Student: The target is a SnoaL-like domain-containing protein.

Target sequence: MSYQTTPAFIKYCPNGWDDVRSHPAMAWMEKYTNMFDSRAAFDAPYSDWHTSDYTLHEANGITMSGGEAGWAALKDIYSPFSAHLHDPTFLVWWETGNGWEMIGQADMCANLAAPGGQKKKDRNGNEWDVIIPSAFHFEYVKDDGAKHDGMLLRRTEILADSGPAVVEMMKRGMLKPEELMK

Starting binder sequence: HRLSPREIRKLYRNLQFLATVLRRFIAESAGSDDPNDKEIIEEIREVLEKAIRILEENGVPANFPLD

All structures and binding effects here are predicted by a model, not measured in experiments.

What happens when the binder's first helix takes Leu18 to Tyr and Arg24 to Asp?

Tutor: Predicted binding is much weaker. Leu18 rests against target Met181, whereas the larger tyrosine meets Met170 and Leu180. Arg24 forms a salt bridge with target Asp161 and covers Gly163, Pro164 and Val167; aspartate only grazes Val167, and its negative charge may suit this region poorly. Either change could be responsible.

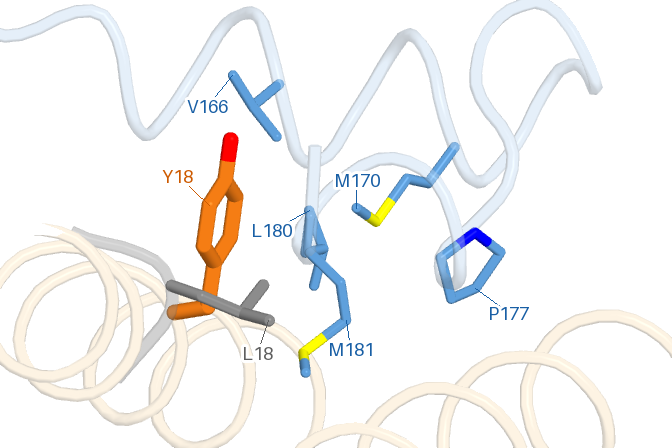
Leu18 to Tyr, with the old side chain gray, the new one orange, and target Val166, Met170, Pro177, Leu180 and Met181 blue. In every panel, a dashed line is a polar contact in that particular model; some don't hold up in repeat predictions, and the text doesn't count them.

Student: What about Lys10 to Asp, Leu15 to Met and Arg24 to Phe, all in that helix?

Tutor: Predicted affinity falls. Position 10 loses its hydrogen bond to the backbone of target Lys182, while Met15 meets target Met181 as leucine does. Phe24 still covers target Pro164 and Val167 but cannot pair with Asp161. The lost polar contacts may contribute.

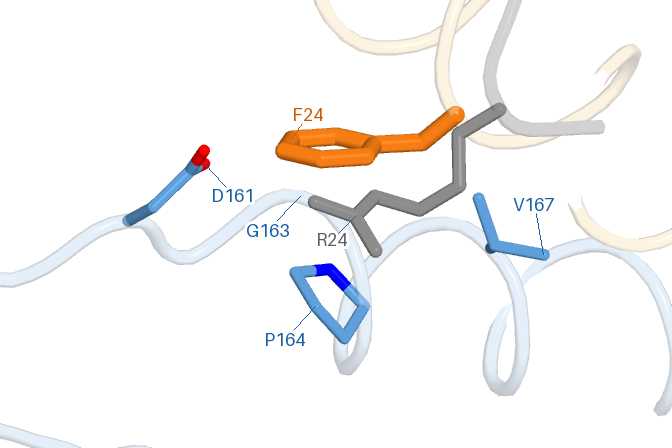
Arg24 to Phe beside target Asp161, Gly163, Pro164 and Val167.

Student: And Lys10 to Ala and Leu15 to Tyr, with Ile44 to Val in the second helix?

Tutor: This mutant is predicted to destabilize the complex greatly. The bond to target Lys182 disappears, and Tyr15 hardly reaches target Met181. Valine keeps isoleucine's contacts with target Met170 and Pro177, so the visible losses lie in the first helix.

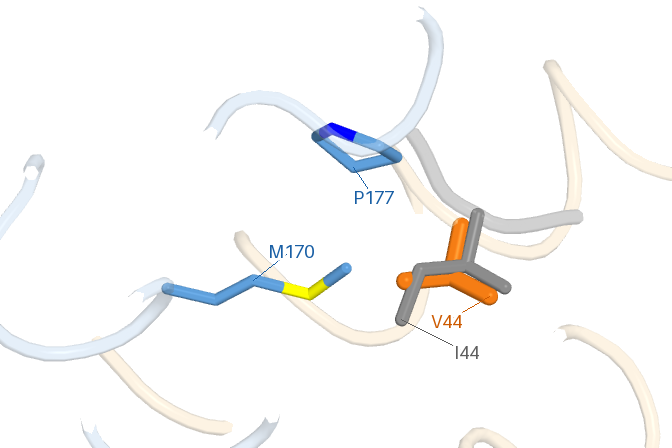
Ile44 to Val beside target Met170 and Pro177.

Student: What does Leu15 to Ala do alone?

Tutor: Predicted binding is stronger, and this mutant becomes the parent sequence. Leucine lies against target Met181, while alanine only brushes it, so added contact is not the explanation. A small, helix-favoring residue may let the neighboring side chains settle better.

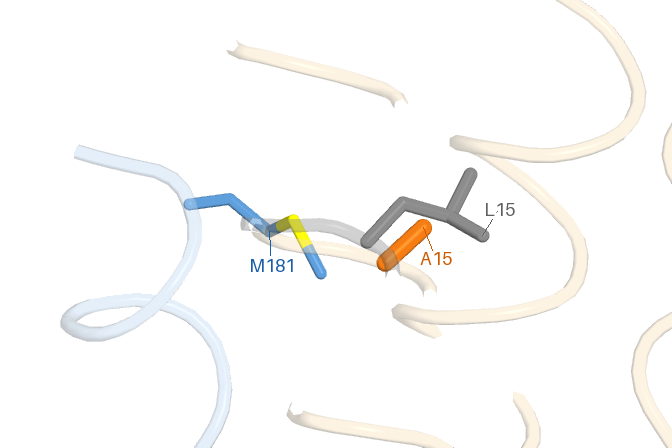
Leu15 to Ala beside target Met181.

Student: With Ala15 in place, how do Lys10 to Leu, Phe25 to Gln and Ser29 to Asn fare?

Tutor: The mutant is far less likely to bind, by the model. In the parent sequence, Phe25 lies against target Val167 and Lys171, while Lys10 and Ser29 make only glancing contact. Losing the ring may be costly, but the binder cannot be placed reliably, so its new contacts are unknown.

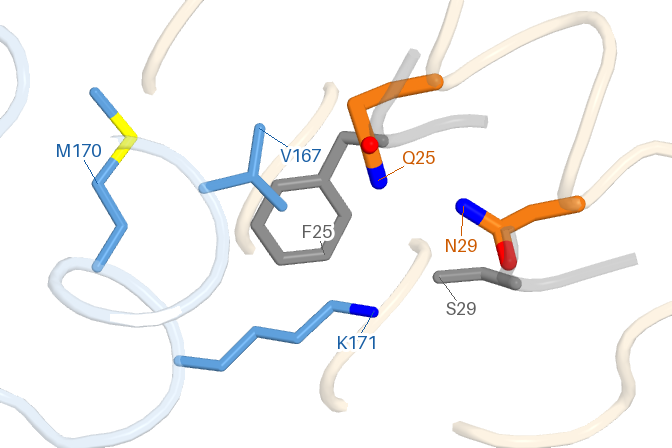
Phe25 to Gln and Ser29 to Asn, with target Val167, Met170 and Lys171.

Student: What about Leu18 to Ile with Glu43 to Ala, one in each helix?

Tutor: Predicted affinity falls sharply. Ile18 keeps target Met181 and adds Leu180, and Ala43 sits more firmly against target Pro177. However, binder Asn14 shifts its hydrogen bond from the backbone of target Leu180 to that of Met181, and stops packing there. Isoleucine branches close to the backbone, which might disturb the helix's fit.

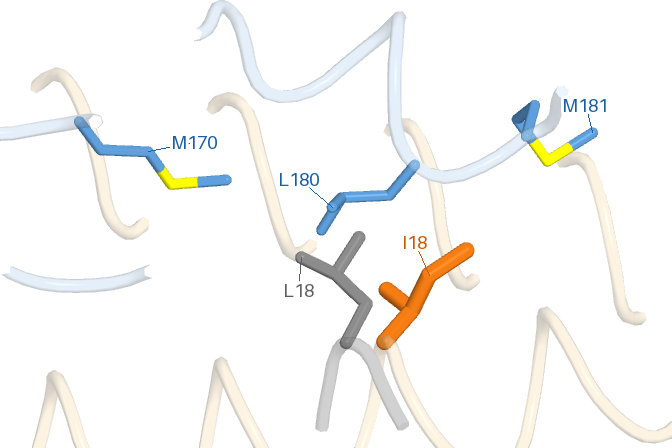
Leu18 to Ile beside target Met170, Leu180 and Met181.

Student: And Phe25 to Tyr, with Asn36 to His and Glu39 to Ala in the second helix?

Tutor: Together they are predicted to improve binding, and all three enter the parent sequence. Tyr25 keeps an aromatic ring against target Val167 and Lys171. His36 retains asparagine's hydrogen bond to the Lys171 backbone and also packs against that residue, a plausible benefit. Position 39 has no lasting target contact either way. No single change can be credited.

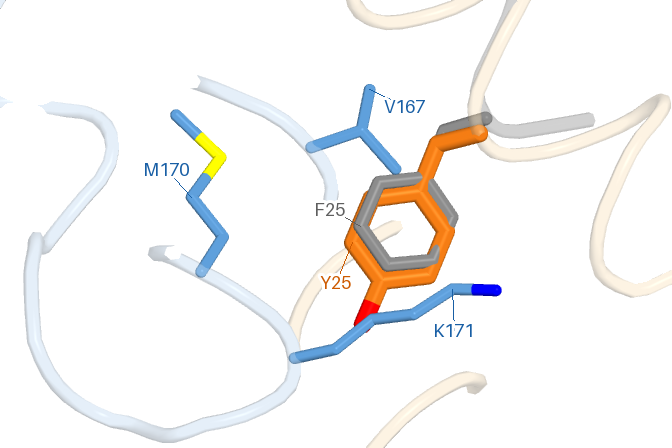
Phe25 to Tyr beside target Val167, Met170 and Lys171.

Student: What follows from Phe17 to Ile and Leu18 to Phe?

Tutor: Predicted binding is far weaker, with no dependable placement of the binder. In the parent sequence, Phe17 spans target Gly163, Val166 and Leu180, while Leu18 lightly touches Leu180 and Met181. Moving the ring one position along may uncover one patch and crowd the next.

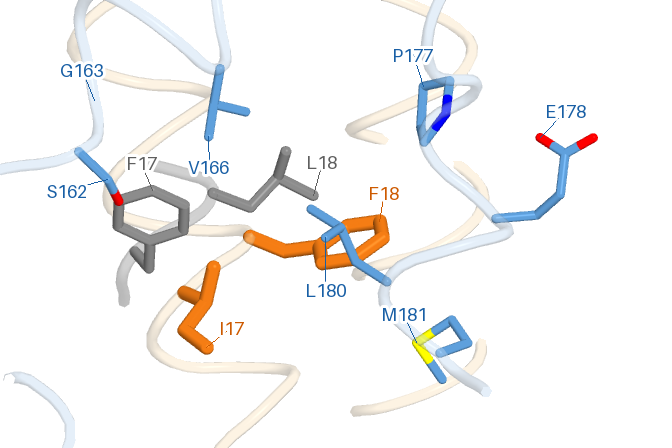
Phe17 to Ile and Leu18 to Phe, with target residues including Gly163, Val166, Leu180 and Met181.

Student: How about Arg24 to Trp, Glu28 to Lys and Glu43 to Gln?

Tutor: They are predicted to impair binding. Lys28 turns a like-charge pairing with target Glu168 into a salt bridge, but approaches the target's positive Lys120. Trp24 keeps target Pro164 while losing Asp161 and Val167. Gln43 removes a negative charge near target Glu178 but loosens contact with Pro177. The losses apparently outweigh any relief of repulsion.

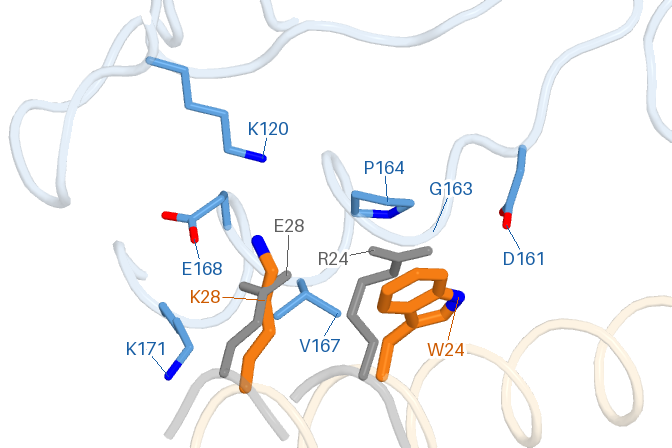
Arg24 to Trp and Glu28 to Lys, with target residues including Lys120, Asp161, Pro164 and Glu168.

Student: And His36 to Gln with Glu43 to Ala?

Tutor: Predicted affinity falls. Gln36 preserves the hydrogen bond to the backbone of target Lys171 but lacks histidine's packing. Ala43 avoids the like charge of target Glu178 yet only skims Pro177. Reduced packing along the second helix may explain the drop.

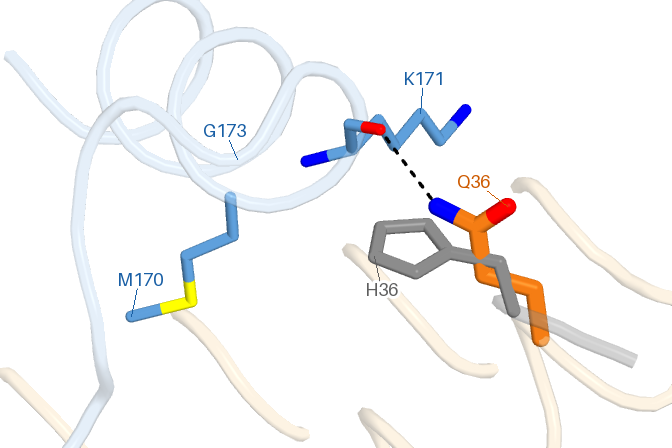
His36 to Gln beside target Met170, Lys171 and Gly173.

Student: What does Arg24 to Gln do by itself?

Tutor: Predicted binding is about the same, so the parent sequence keeps arginine. Glutamine replaces the salt bridge to target Asp161 with a hydrogen bond and lies against Gly163 and Pro164. Binder Ser29 and Asp37 also gain polar contacts with target Lys171. A positive charge at 24 therefore seems dispensable.

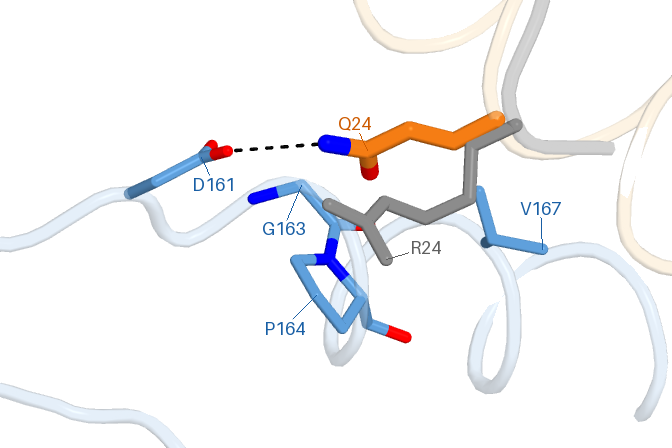
Arg24 to Gln beside target Asp161, Gly163, Pro164 and Val167.

Student: What about Arg24 to His with Tyr25 to Val?

Tutor: By the model, this mutant is much less likely to bind. His24 makes the same contacts as the tolerated glutamine, which points suspicion at Val25. It keeps target Val167 but no longer reaches Lys171. Binder His36 and Ile40 also lose their packing on target Lys171 and Met170, respectively, so the ring may support its neighbors.

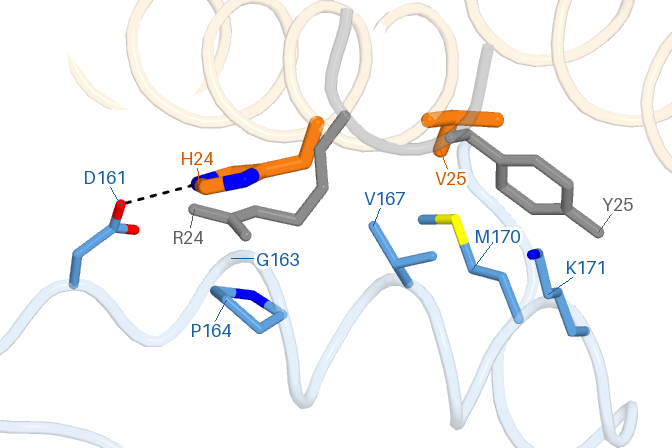
Arg24 to His and Tyr25 to Val, with target residues including Asp161, Val167, Met170 and Lys171.

Student: And Arg24 to Met, Glu43 to Lys and Ile44 to Leu?

Tutor: Predicted affinity holds roughly steady, and the parent sequence stays. Met24 gives up the salt bridge but covers target Gly163, Pro164 and Val167. Lys43 keeps target Pro177 without repelling Glu178, and Leu44 preserves contact with target Met170 and Pro177. Gains and losses may cancel.

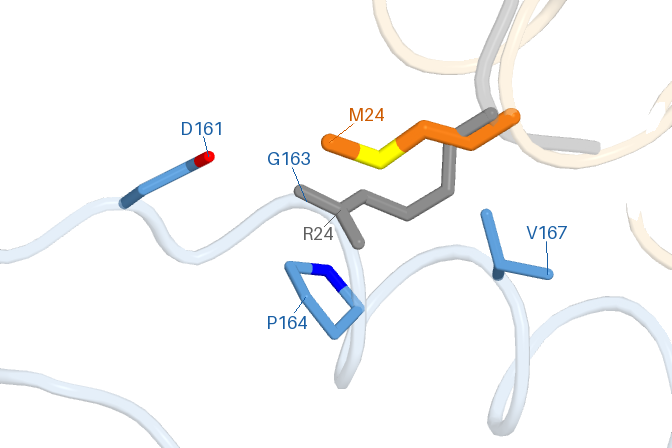
Arg24 to Met beside target Asp161, Gly163, Pro164 and Val167.

Student: How do Ala15 to Gly, Phe17 to Ile and Arg24 to Trp fare?

Tutor: They are predicted to impair binding severely. Ile17 holds none of phenylalanine's contacts with target Gly163, Val166 and Leu180, a likely cost. Trp24 lies against target Asp161 without a salt bridge. Gly15 grazes target Met181 as alanine does, though its flexibility may weaken the helix.

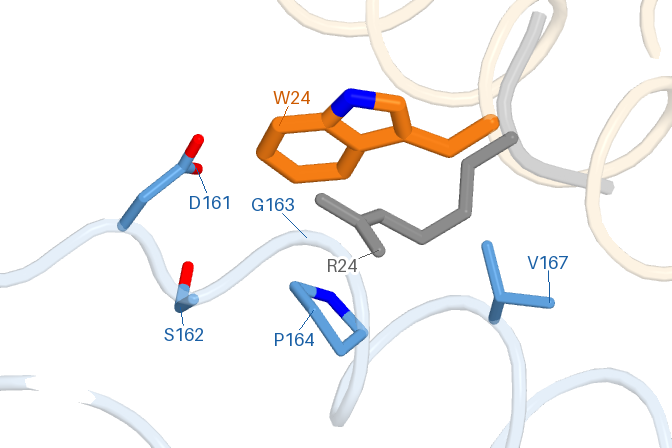
Arg24 to Trp beside target Asp161, Ser162, Gly163, Pro164 and Val167.

Student: What about Thr20 to Arg in the first helix and Ile44 to Ser in the second?

Tutor: The pair is predicted to stabilize the complex, and both join the parent sequence. Thr20 has no stable target contact, but the longer arginine reaches target Asp161, taking over the salt bridge from Arg24. Ser44 keeps target Pro177 and releases Met170, which binder Tyr25 now covers. Position 20 may offer a better approach to Asp161, although neither change is tested alone.

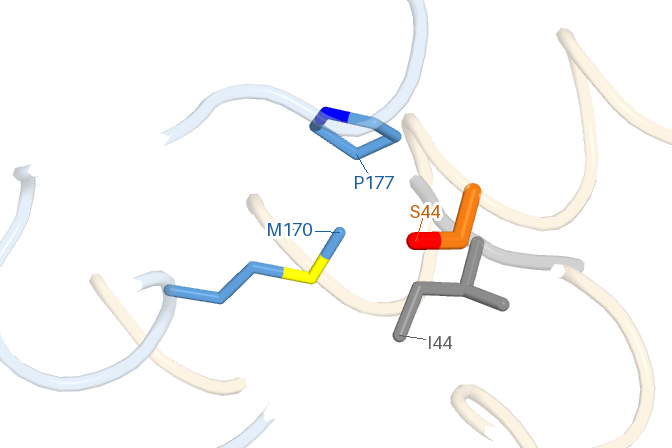
Ile44 to Ser beside target Met170 and Pro177.

Student: And Leu18 to Ile, Arg24 to Phe and Glu43 to Phe?

Tutor: Predicted binding is much weaker. Ile18 retains target Leu180 and Met181, Phe24 retains Pro164 and Val167, and Phe43 retains Pro177, so these contacts explain little. Indirect effects may matter: binder Asn14 stops packing against target Leu180, and binder Glu28 loses a salt bridge with target Lys171.

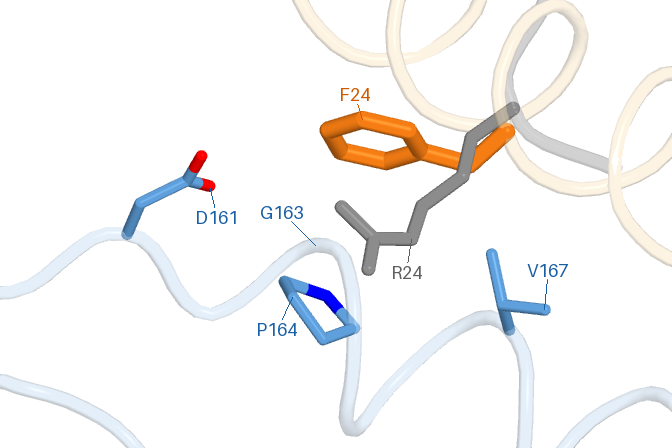
Arg24 to Phe, with target Asp161, Gly163, Pro164 and Val167.

Student: What does Asp67 to Asn do at the binder's tail?

Tutor: Predicted affinity is essentially unchanged, and the parent sequence keeps aspartate. Neither residue holds a contact with the target, so removing this charge probably matters little.

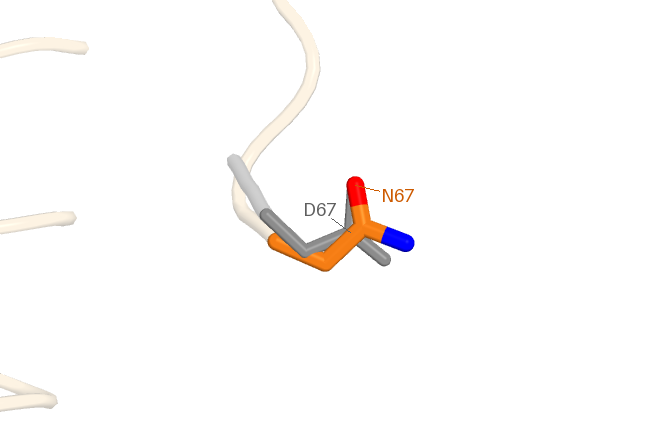
Asp67 to Asn, with no target residue near enough to show.

Student: Which design is best overall?

Tutor: It combines Leu15 to Ala, Thr20 to Arg, Phe25 to Tyr, Asn36 to His, Glu39 to Ala and Ile44 to Ser. Its predicted binding is much stronger than the starting binder's, and its interface is modelled with confidence.

Final binder sequence: HRLSPREIRKLYRNAQFLARVLRRYIAESAGSDDPHDKAIIEESREVLEKAIRILEENGVPANFPLD

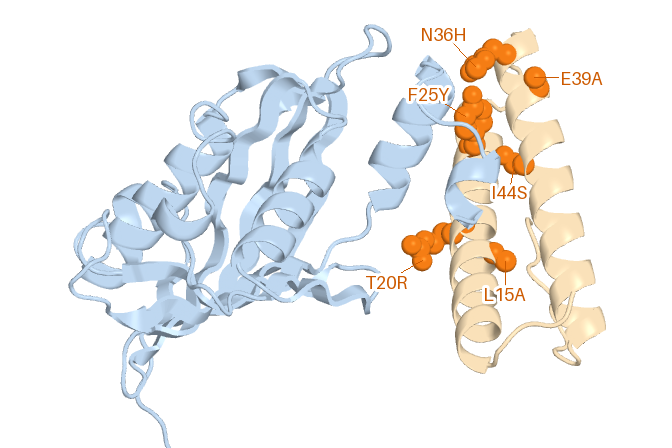
The final complex, with the target pale blue, the binder pale orange and side chains that differ from the start as orange spheres.

Student: What does this target want from a binder?

Tutor: The predictions favor a nonpolar face on the first helix, with Phe17, Leu18, Val21 and an aromatic ring at 25 covering target Val166, Val167, Met170, Leu180 and Met181. Binder Ile40 and Val47 extend that face from the second helix. Around it, they favor a small alanine at 15, Arg20 paired with target Asp161, and Asn14 and His36 hydrogen bonding to the target backbone. Binder position 24 accommodates flexible arginine, glutamine or methionine, and 44 need not be large.

The predictions disfavor mutants that remove the binder's rings at 17 or 25, replace Leu18, or put a ring or aspartate at 24. Those changes always come with others, so each warning remains an inference.